Engineer: The target is an SH3b domain-containing protein from Streptomyces: MLRTLRRLSALTLIPAALALPLAGTATATSTPPSGIGTGYPLSNYVGTPHPLLDVGTTCTRVTDTRSAKNSEDSGRVITLYLDPRCETPVAIIPPGDGWAWIAEVGAMSYTTSAA

The starting binder is a nanobody, numbered sequentially along its chain: QVQLVESGGGLVQAGDSLRVSCAGSGFTMEYYVMGWFRQAPGKEREFVASIVGDDYINYADSVRGRFTISRDNAESMMYLQMNSLKPEDTAVYYCAAYRLNNVYYDDIDTYDYWGQGTQVTVSS

Backbone model:
Amino acid sequence: MLRTLRRLSALTLIPAALALPLAGTATATSTPPSGIGTGYPLSNYVGTPHPLLDVGTTCTRVTDTRSAKNSEDSGRVITLYLDPRCETPVAIIPPGDGWAWIAEVGAMSYTTSAA
Amino acid sequence: QVQLVESGGGLVQAGDSLRVSCAGSGFTMEYYVMGWFRQAPGKEREFVASIVGDDYINYADSVRGRFTISRDNAESMMYLQMNSLKPEDTAVYYCAAYRLNNVYYDDIDTYDYWGQGTQVTVSS
């Protein structure tokens, strides 16, 4: 026995309320870091890598970085600083280049600029 | 290959001003530490000034307030404006460079490339 369900054509005015729930999601960062370059905690590109982002002129702190690479296609120059306030330059890394040794105590901040 | 050529040296009187220049070729000057050194007769070559990045400048104590280093990376030129010259400023002035990889900007041993020098003589 086939029951035919008649759908009533009802004009429904649904207000487009973008009520996004404020979910306090503690998201584990599953997105792989994507940067213009890579910093390393030891000389010669050794140790757990971390991304270097295109931060522009905003002085940005970085984990101890003793070597770094700049991606060939980045279009950016990475300047690394010995101090946390971008005051003392220790390395300047153009696109496609790397620096196997930056400083004994590691770089603490960086900026990026046009290549 | 990297080349550095100084110019603008000469004979001046004490109290005068003089500008010396360094023309660079074969490298991207922006990525380098550029420095001025000088060697007076009978003395060791000594640090005068350095410039790295846009604004990071260091001077020897003996020249601070009298000398001004600058550079034009697009033209691959570095300058030393020397004001209030003294007889003790008499020396051969050398342009030098190294690829920035350390913060020892005043250490002669870190500089890889050198010009031939230009003579500055300050008479009393």

Analyst: Every structure and change in binding described here is predicted, not measured.

Engineer: What do tryptophan in place of the binder's Glu30, lysine in place of Arg99 and serine in place of Asn102 do to binding?

Analyst: Predicted binding becomes far weaker. Arg99 forms a salt bridge with target Asp97 and a hydrogen bond to the backbone of target Ile92. The variant has no reliable pose, and no single substitution can be blamed.

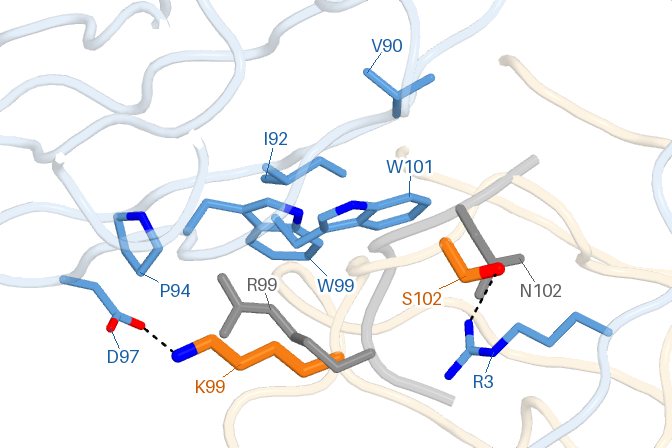
Lysine at 99 and serine at 102 near target Asp97 and Trp101, with old side chains gray, new ones orange and target residues blue. Only one of the repeated predictions is pictured each time, with dashes for its possible hydrogen bonds; the text goes by what most predictions agree on, which may be fewer bonds.

Engineer: With glutamine in place of Tyr56, does the design bind more tightly than the baseline, our best so far?

Analyst: No, far less tightly, by prediction. Tyr56 rests against the target's Glu87, Thr88 and Pro89. The variant cannot be placed with confidence, perhaps because polar glutamine covers that loop poorly.

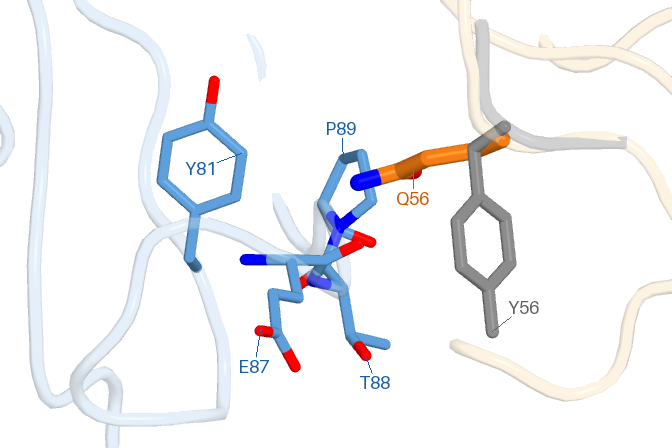
Glutamine at 56, laid onto the earlier pose, near target Glu87, Thr88 and Pro89.

Engineer: Evaluate tryptophan in place of Glu30, leucine in place of Gly53 and lysine in place of Arg99.

Analyst: Predicted affinity increases, making this the baseline. Trp30 packs against target Ile92, which glutamate only grazes, and Leu53 reaches target Pro89. Lys99 keeps the salt bridge but loses arginine's hydrogen bond, while binder Asn102 gains a backbone hydrogen bond with target Val90. Burying more nonpolar surface may help, though no substitution is isolated.

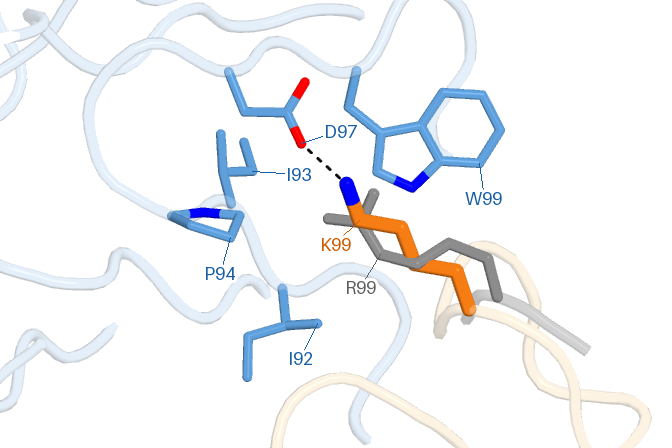
Lysine in place of Arg99, near target Ile92 and Asp97.

Engineer: What follows from arginine in place of Leu53, tryptophan in place of Tyr56 and arginine in place of Tyr105?

Analyst: Computed binding becomes far weaker. All three original residues touch target Pro89, and no dependable pose remains. Two positive charges and a larger ring may be too much around that proline.

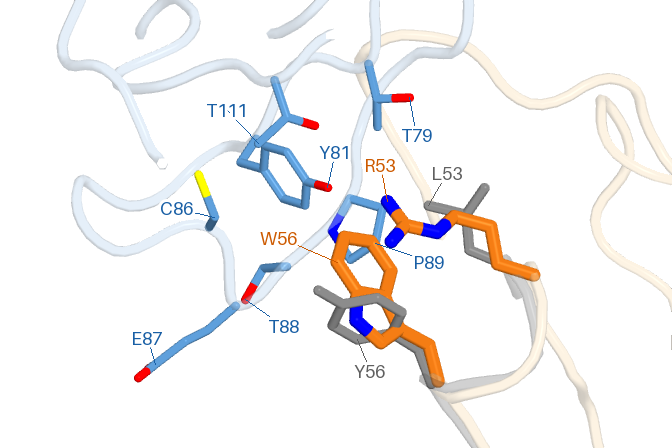
Tryptophan at 56 and arginine at 53, laid onto the earlier pose, near target Tyr81 and Pro89.

Engineer: Is binding tighter with aspartate in place of Tyr31, tyrosine in place of Asn102 and phenylalanine in place of Tyr105?

Analyst: No, it is predicted to be far weaker. In the baseline, Tyr31 covers the target's Val77, Ile92 and Pro94, an unpromising patch for a charge. Phenylalanine also lacks the hydroxyl that Tyr105 can offer the backbone of target Pro89. Either could matter, as could position 102, but the variant's placement is uncertain.

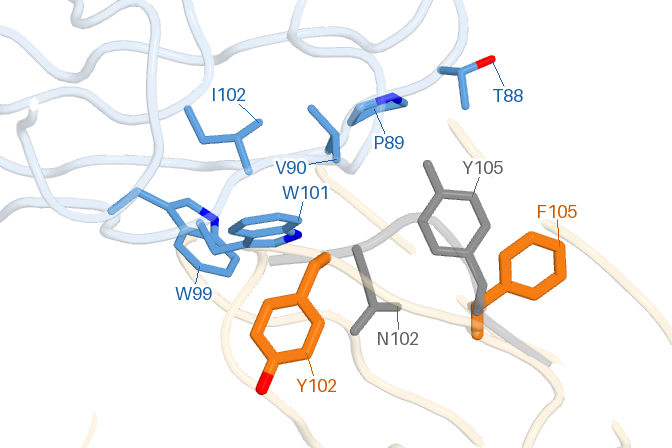
Tyrosine at 102 and phenylalanine at 105, laid onto the earlier pose, near target Pro89 and Val90.

Engineer: Assess proline in place of Val103.

Analyst: Modelled affinity increases, and the baseline takes on Pro103. Like valine, it contacts target Leu82 and Val90, but it exchanges target Thr88 for Trp101, against which binder Asn102 now also packs. Proline's ring may hold CDR3 in a suitable shape.

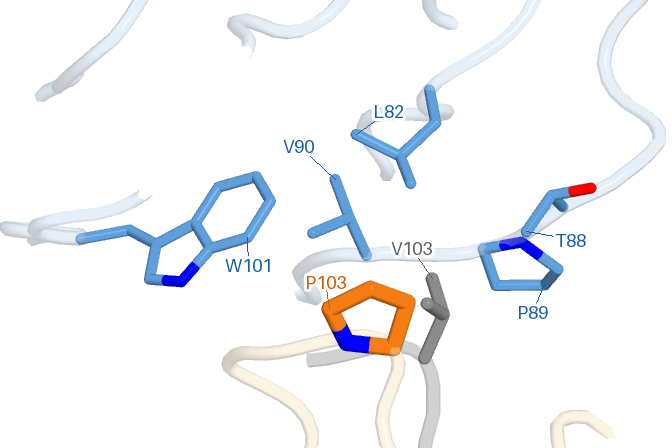
Proline in place of Val103, near target Leu82, Val90 and Trp101.

Engineer: What consequence does serine in place of Asn102 have?

Analyst: Essentially none in the prediction, so Asn102 stays. Serine loses the packing against target Trp101 but keeps the backbone hydrogen bond with target Val90, suggesting that the main chain matters more here.

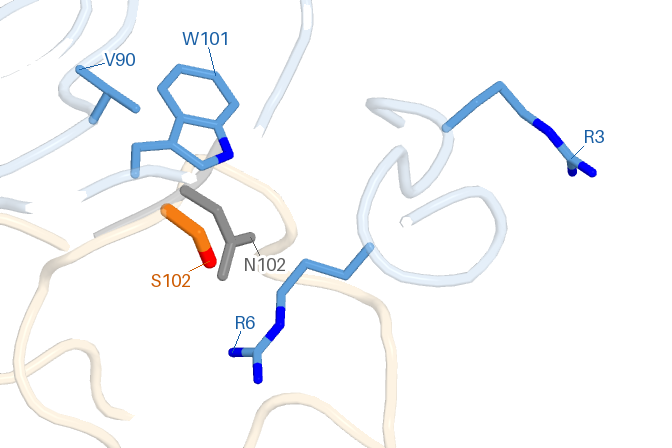
Serine in place of Asn102, near target Val90 and Trp101.

Engineer: Does valine in place of Leu53 tighten binding?

Analyst: No, predicted binding is far weaker. Leucine lies against target Pro89, whereas the valine design finds no convincing pose. Both are nonpolar, so leucine's extra reach or different branching probably matters.

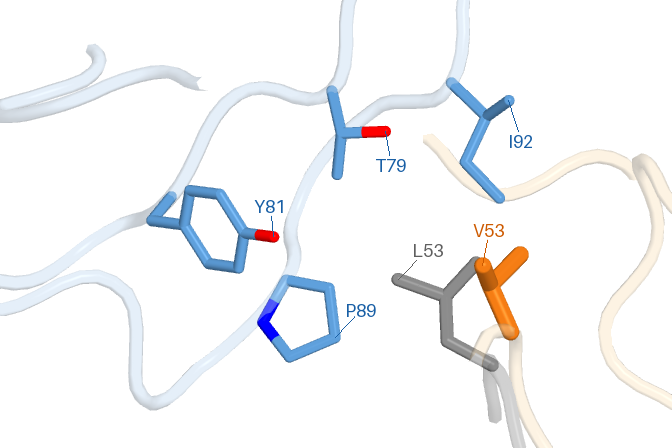
Valine in place of Leu53, near target Pro89 and Ile92.

Engineer: Evaluate asparagine in place of Lys99.

Analyst: Computed affinity decreases sharply. Short, neutral asparagine cannot reproduce lysine's salt bridge with target Asp97, which may explain why no trustworthy pose emerges.

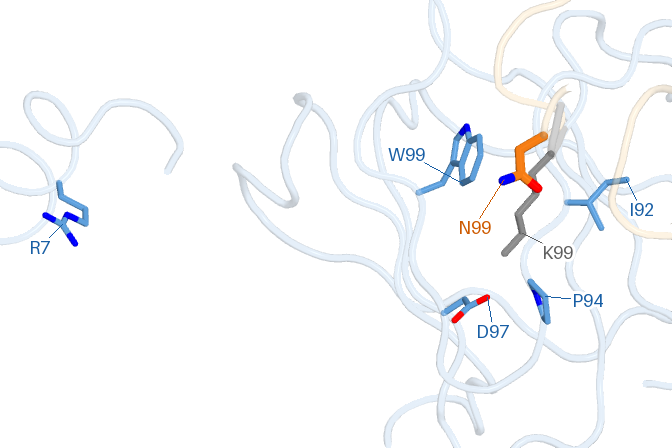
Asparagine in place of Lys99, near target Pro94 and Asp97.

Engineer: What happens with phenylalanine in place of Met29 and serine in place of Asp112?

Analyst: Predicted binding becomes far stronger, and both enter the baseline. Neither residue at 29 touches the target steadily, and Ser112 gives up a salt bridge with target Arg7. The contacts do not explain this gain.

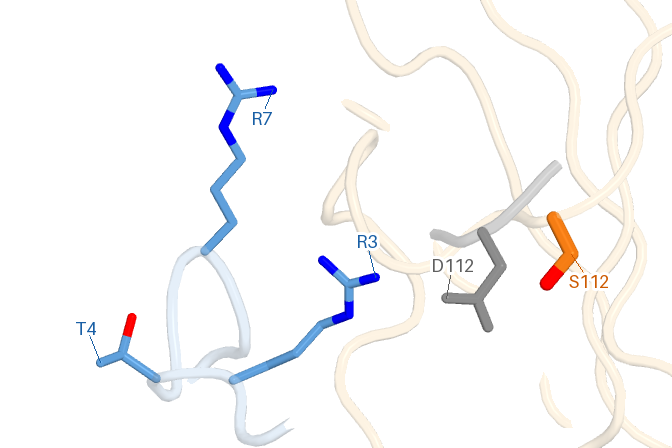
Serine in place of Asp112, near target Arg3 and Arg7.

Engineer: Does the design with serine in place of Tyr105 bind more tightly?

Analyst: No, it is expected to bind far less tightly. Tyrosine both packs against target Pro89 and hydrogen-bonds to its backbone. Serine does neither, probably being too short. Binder Pro103 also loses target Val90, and binder Tyr104 loses target Trp101.

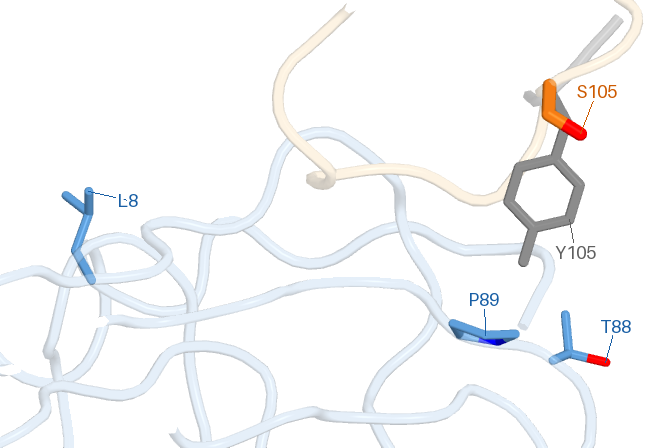
Serine in place of Tyr105, near target Thr88 and Pro89.

Engineer: Assess threonine in place of Asp106.

Analyst: There is no discernible effect on predicted affinity, and Asp106 stays. Neither residue makes lasting contact with the target, which fits that indifference.

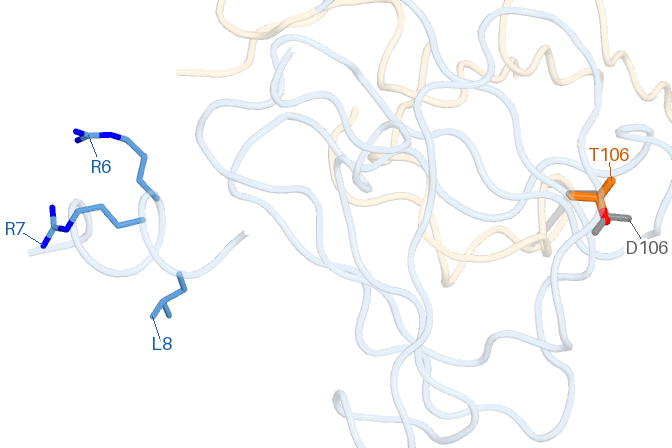
Threonine in place of Asp106, near target Arg6, Arg7 and Leu8.

Engineer: What comes of threonine in place of Trp30, phenylalanine in place of Lys99 and tryptophan in place of Asp106?

Analyst: Modelled binding becomes far weaker. Trp30 covers target Val77 and Ile92, while threonine only brushes Ile92. Phe99 packs against target Ile92 and Pro94 but forfeits the salt bridge, and binder Tyr105 loses its hydrogen bond. Position 106 still makes no stable contact. The losses plausibly add up, but their shares are unknown.

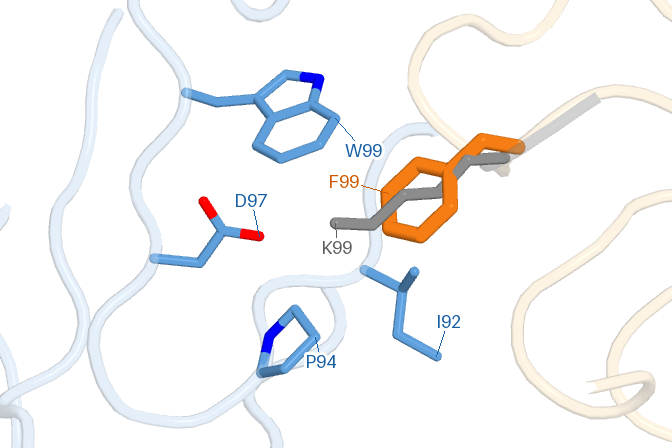
Phenylalanine in place of Lys99, near target Ile92, Pro94 and Asp97.

Engineer: Is binding tighter with threonine in place of Pro103, serine in place of Asp106 and glycine in place of Asp109?

Analyst: No, it is predicted to be weaker. Binder positions 102, 103 and 104 all lose target Trp101, a plausible cause, and Tyr56 loses its hydrogen bond to the backbone of target Cys86. New CDR2 contacts with target Tyr81 and Thr88 apparently do not compensate. Neither Ser106 nor Gly109 engages the target steadily.

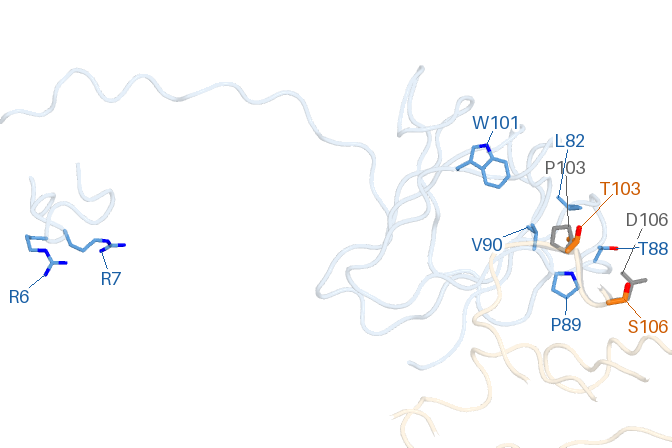
Threonine at 103 and serine at 106, near target Arg6, Val90 and Trp101.

Engineer: Evaluate tryptophan in place of Tyr31 with leucine in place of Tyr104.

Analyst: Computed affinity decreases. Trp31 keeps tyrosine's partners, but Leu104 loses the target's Arg3, Leu5 and Trp101. Binder Tyr56 also trades its hydrogen bond for contact with target Thr88. The missing ring at 104 is a likely cause, though it is not tested alone.

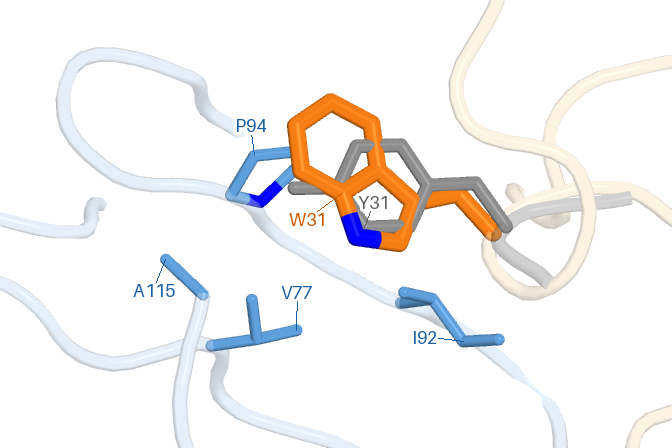
Tryptophan in place of Tyr31, near target Val77, Ile92 and Pro94.

Engineer: What consequence does leucine in place of Tyr56 have?

Analyst: Predicted binding is about unchanged, so Tyr56 stays. Leucine gives up target Cys86 and Glu87 but still covers Pro89. Given glutamine's poor showing in the starting design, nonpolar contact seems more important here than the hydrogen bond.

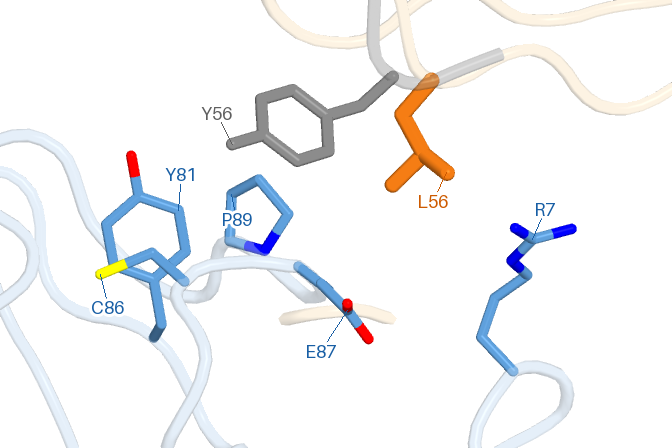
Leucine in place of Tyr56, near target Cys86, Glu87 and Pro89.

Engineer: Does threonine in place of Asp107 make the design bind more tightly?

Analyst: No, about as tightly in the prediction, and the baseline stands. Aspartate only skims target Arg3 and threonine has no regular partner, so there seems little to lose.

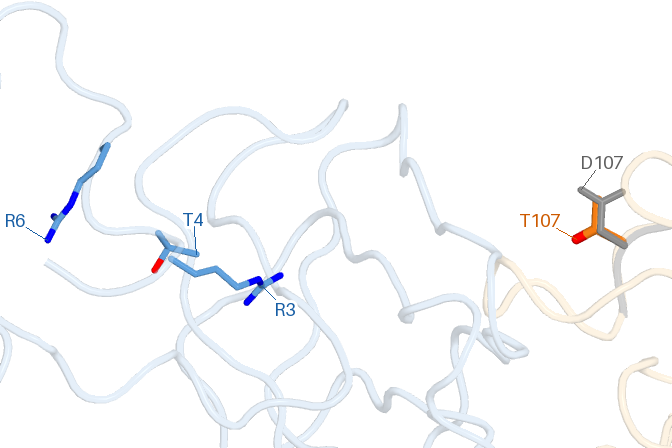
Threonine in place of Asp107, near target Arg3, Thr4 and Arg6.

Engineer: Assess tyrosine in place of Leu100 with methionine in place of Asn102.

Analyst: Predicted affinity decreases greatly. Leu100 lies along the target from Pro89 to Ile92, and the backbones of Leu100 and Asn102 pair with target Ile92 and Val90, respectively. The variant has no reliable pose. Larger side chains may disrupt this close fit, with either substitution possibly responsible.

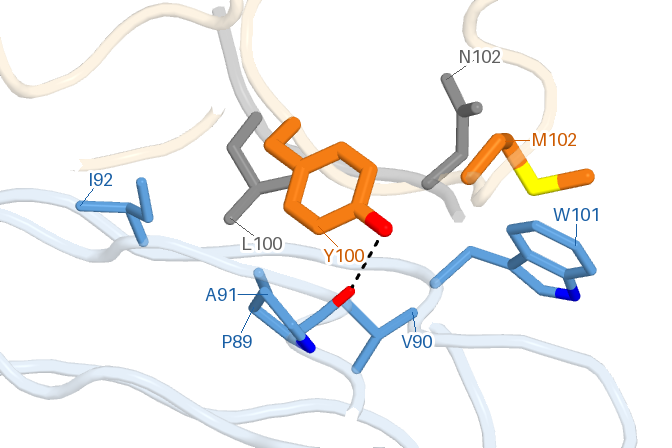
Tyrosine at 100 and methionine at 102, near target Val90, Ile92 and Trp101.

Engineer: Which design is best overall?

Analyst: The one carrying Phe29, Trp30, Leu53, Lys99, Pro103 and Ser112, predicted to bind far more strongly than the start: QVQLVESGGGLVQAGDSLRVSCAGSGFTFWYYVMGWFRQAPGKEREFVASIVLDDYINYADSVRGRFTISRDNAESMMYLQMNSLKPEDTAVYYCAAYKLNNPYYDDIDTYSYWGQGTQVTVSS

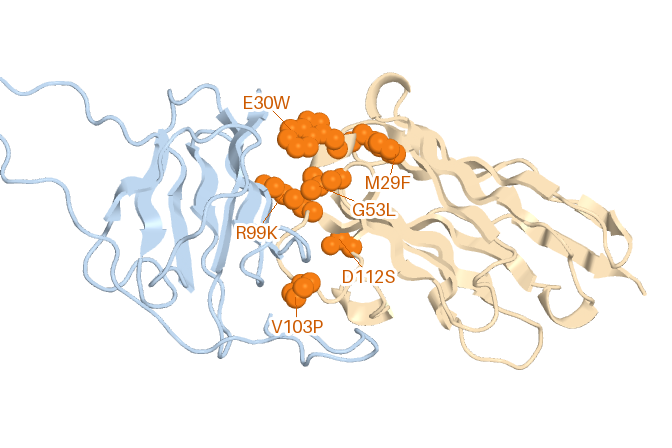
The whole final complex, with the target pale blue, the binder pale orange and side chains that differ from the start as orange spheres.

Engineer: What does this target want from a binder?

Analyst: The predictions favor nonpolar cover around the target's Pro89 to Ile92, with CDR3 pairing backbone to backbone alongside. Single substitutions support leucine at binder position 53, tyrosine or leucine at 56, proline at 103, tyrosine at 105, and a positive charge at 99 facing target Asp97.

Combined substitutions give less certain support to aromatic rings at binder positions 30, 31 and 104, and to leucine at 100. Phe29 and Ser112 are favored as a pair, for unclear reasons. Position 102 accepts serine, and 106 and 107 each accept threonine.

The predictions argue against shortening 53 or 105, putting glutamine at 56, removing the charge at 99, or enlarging 100 and 102 together.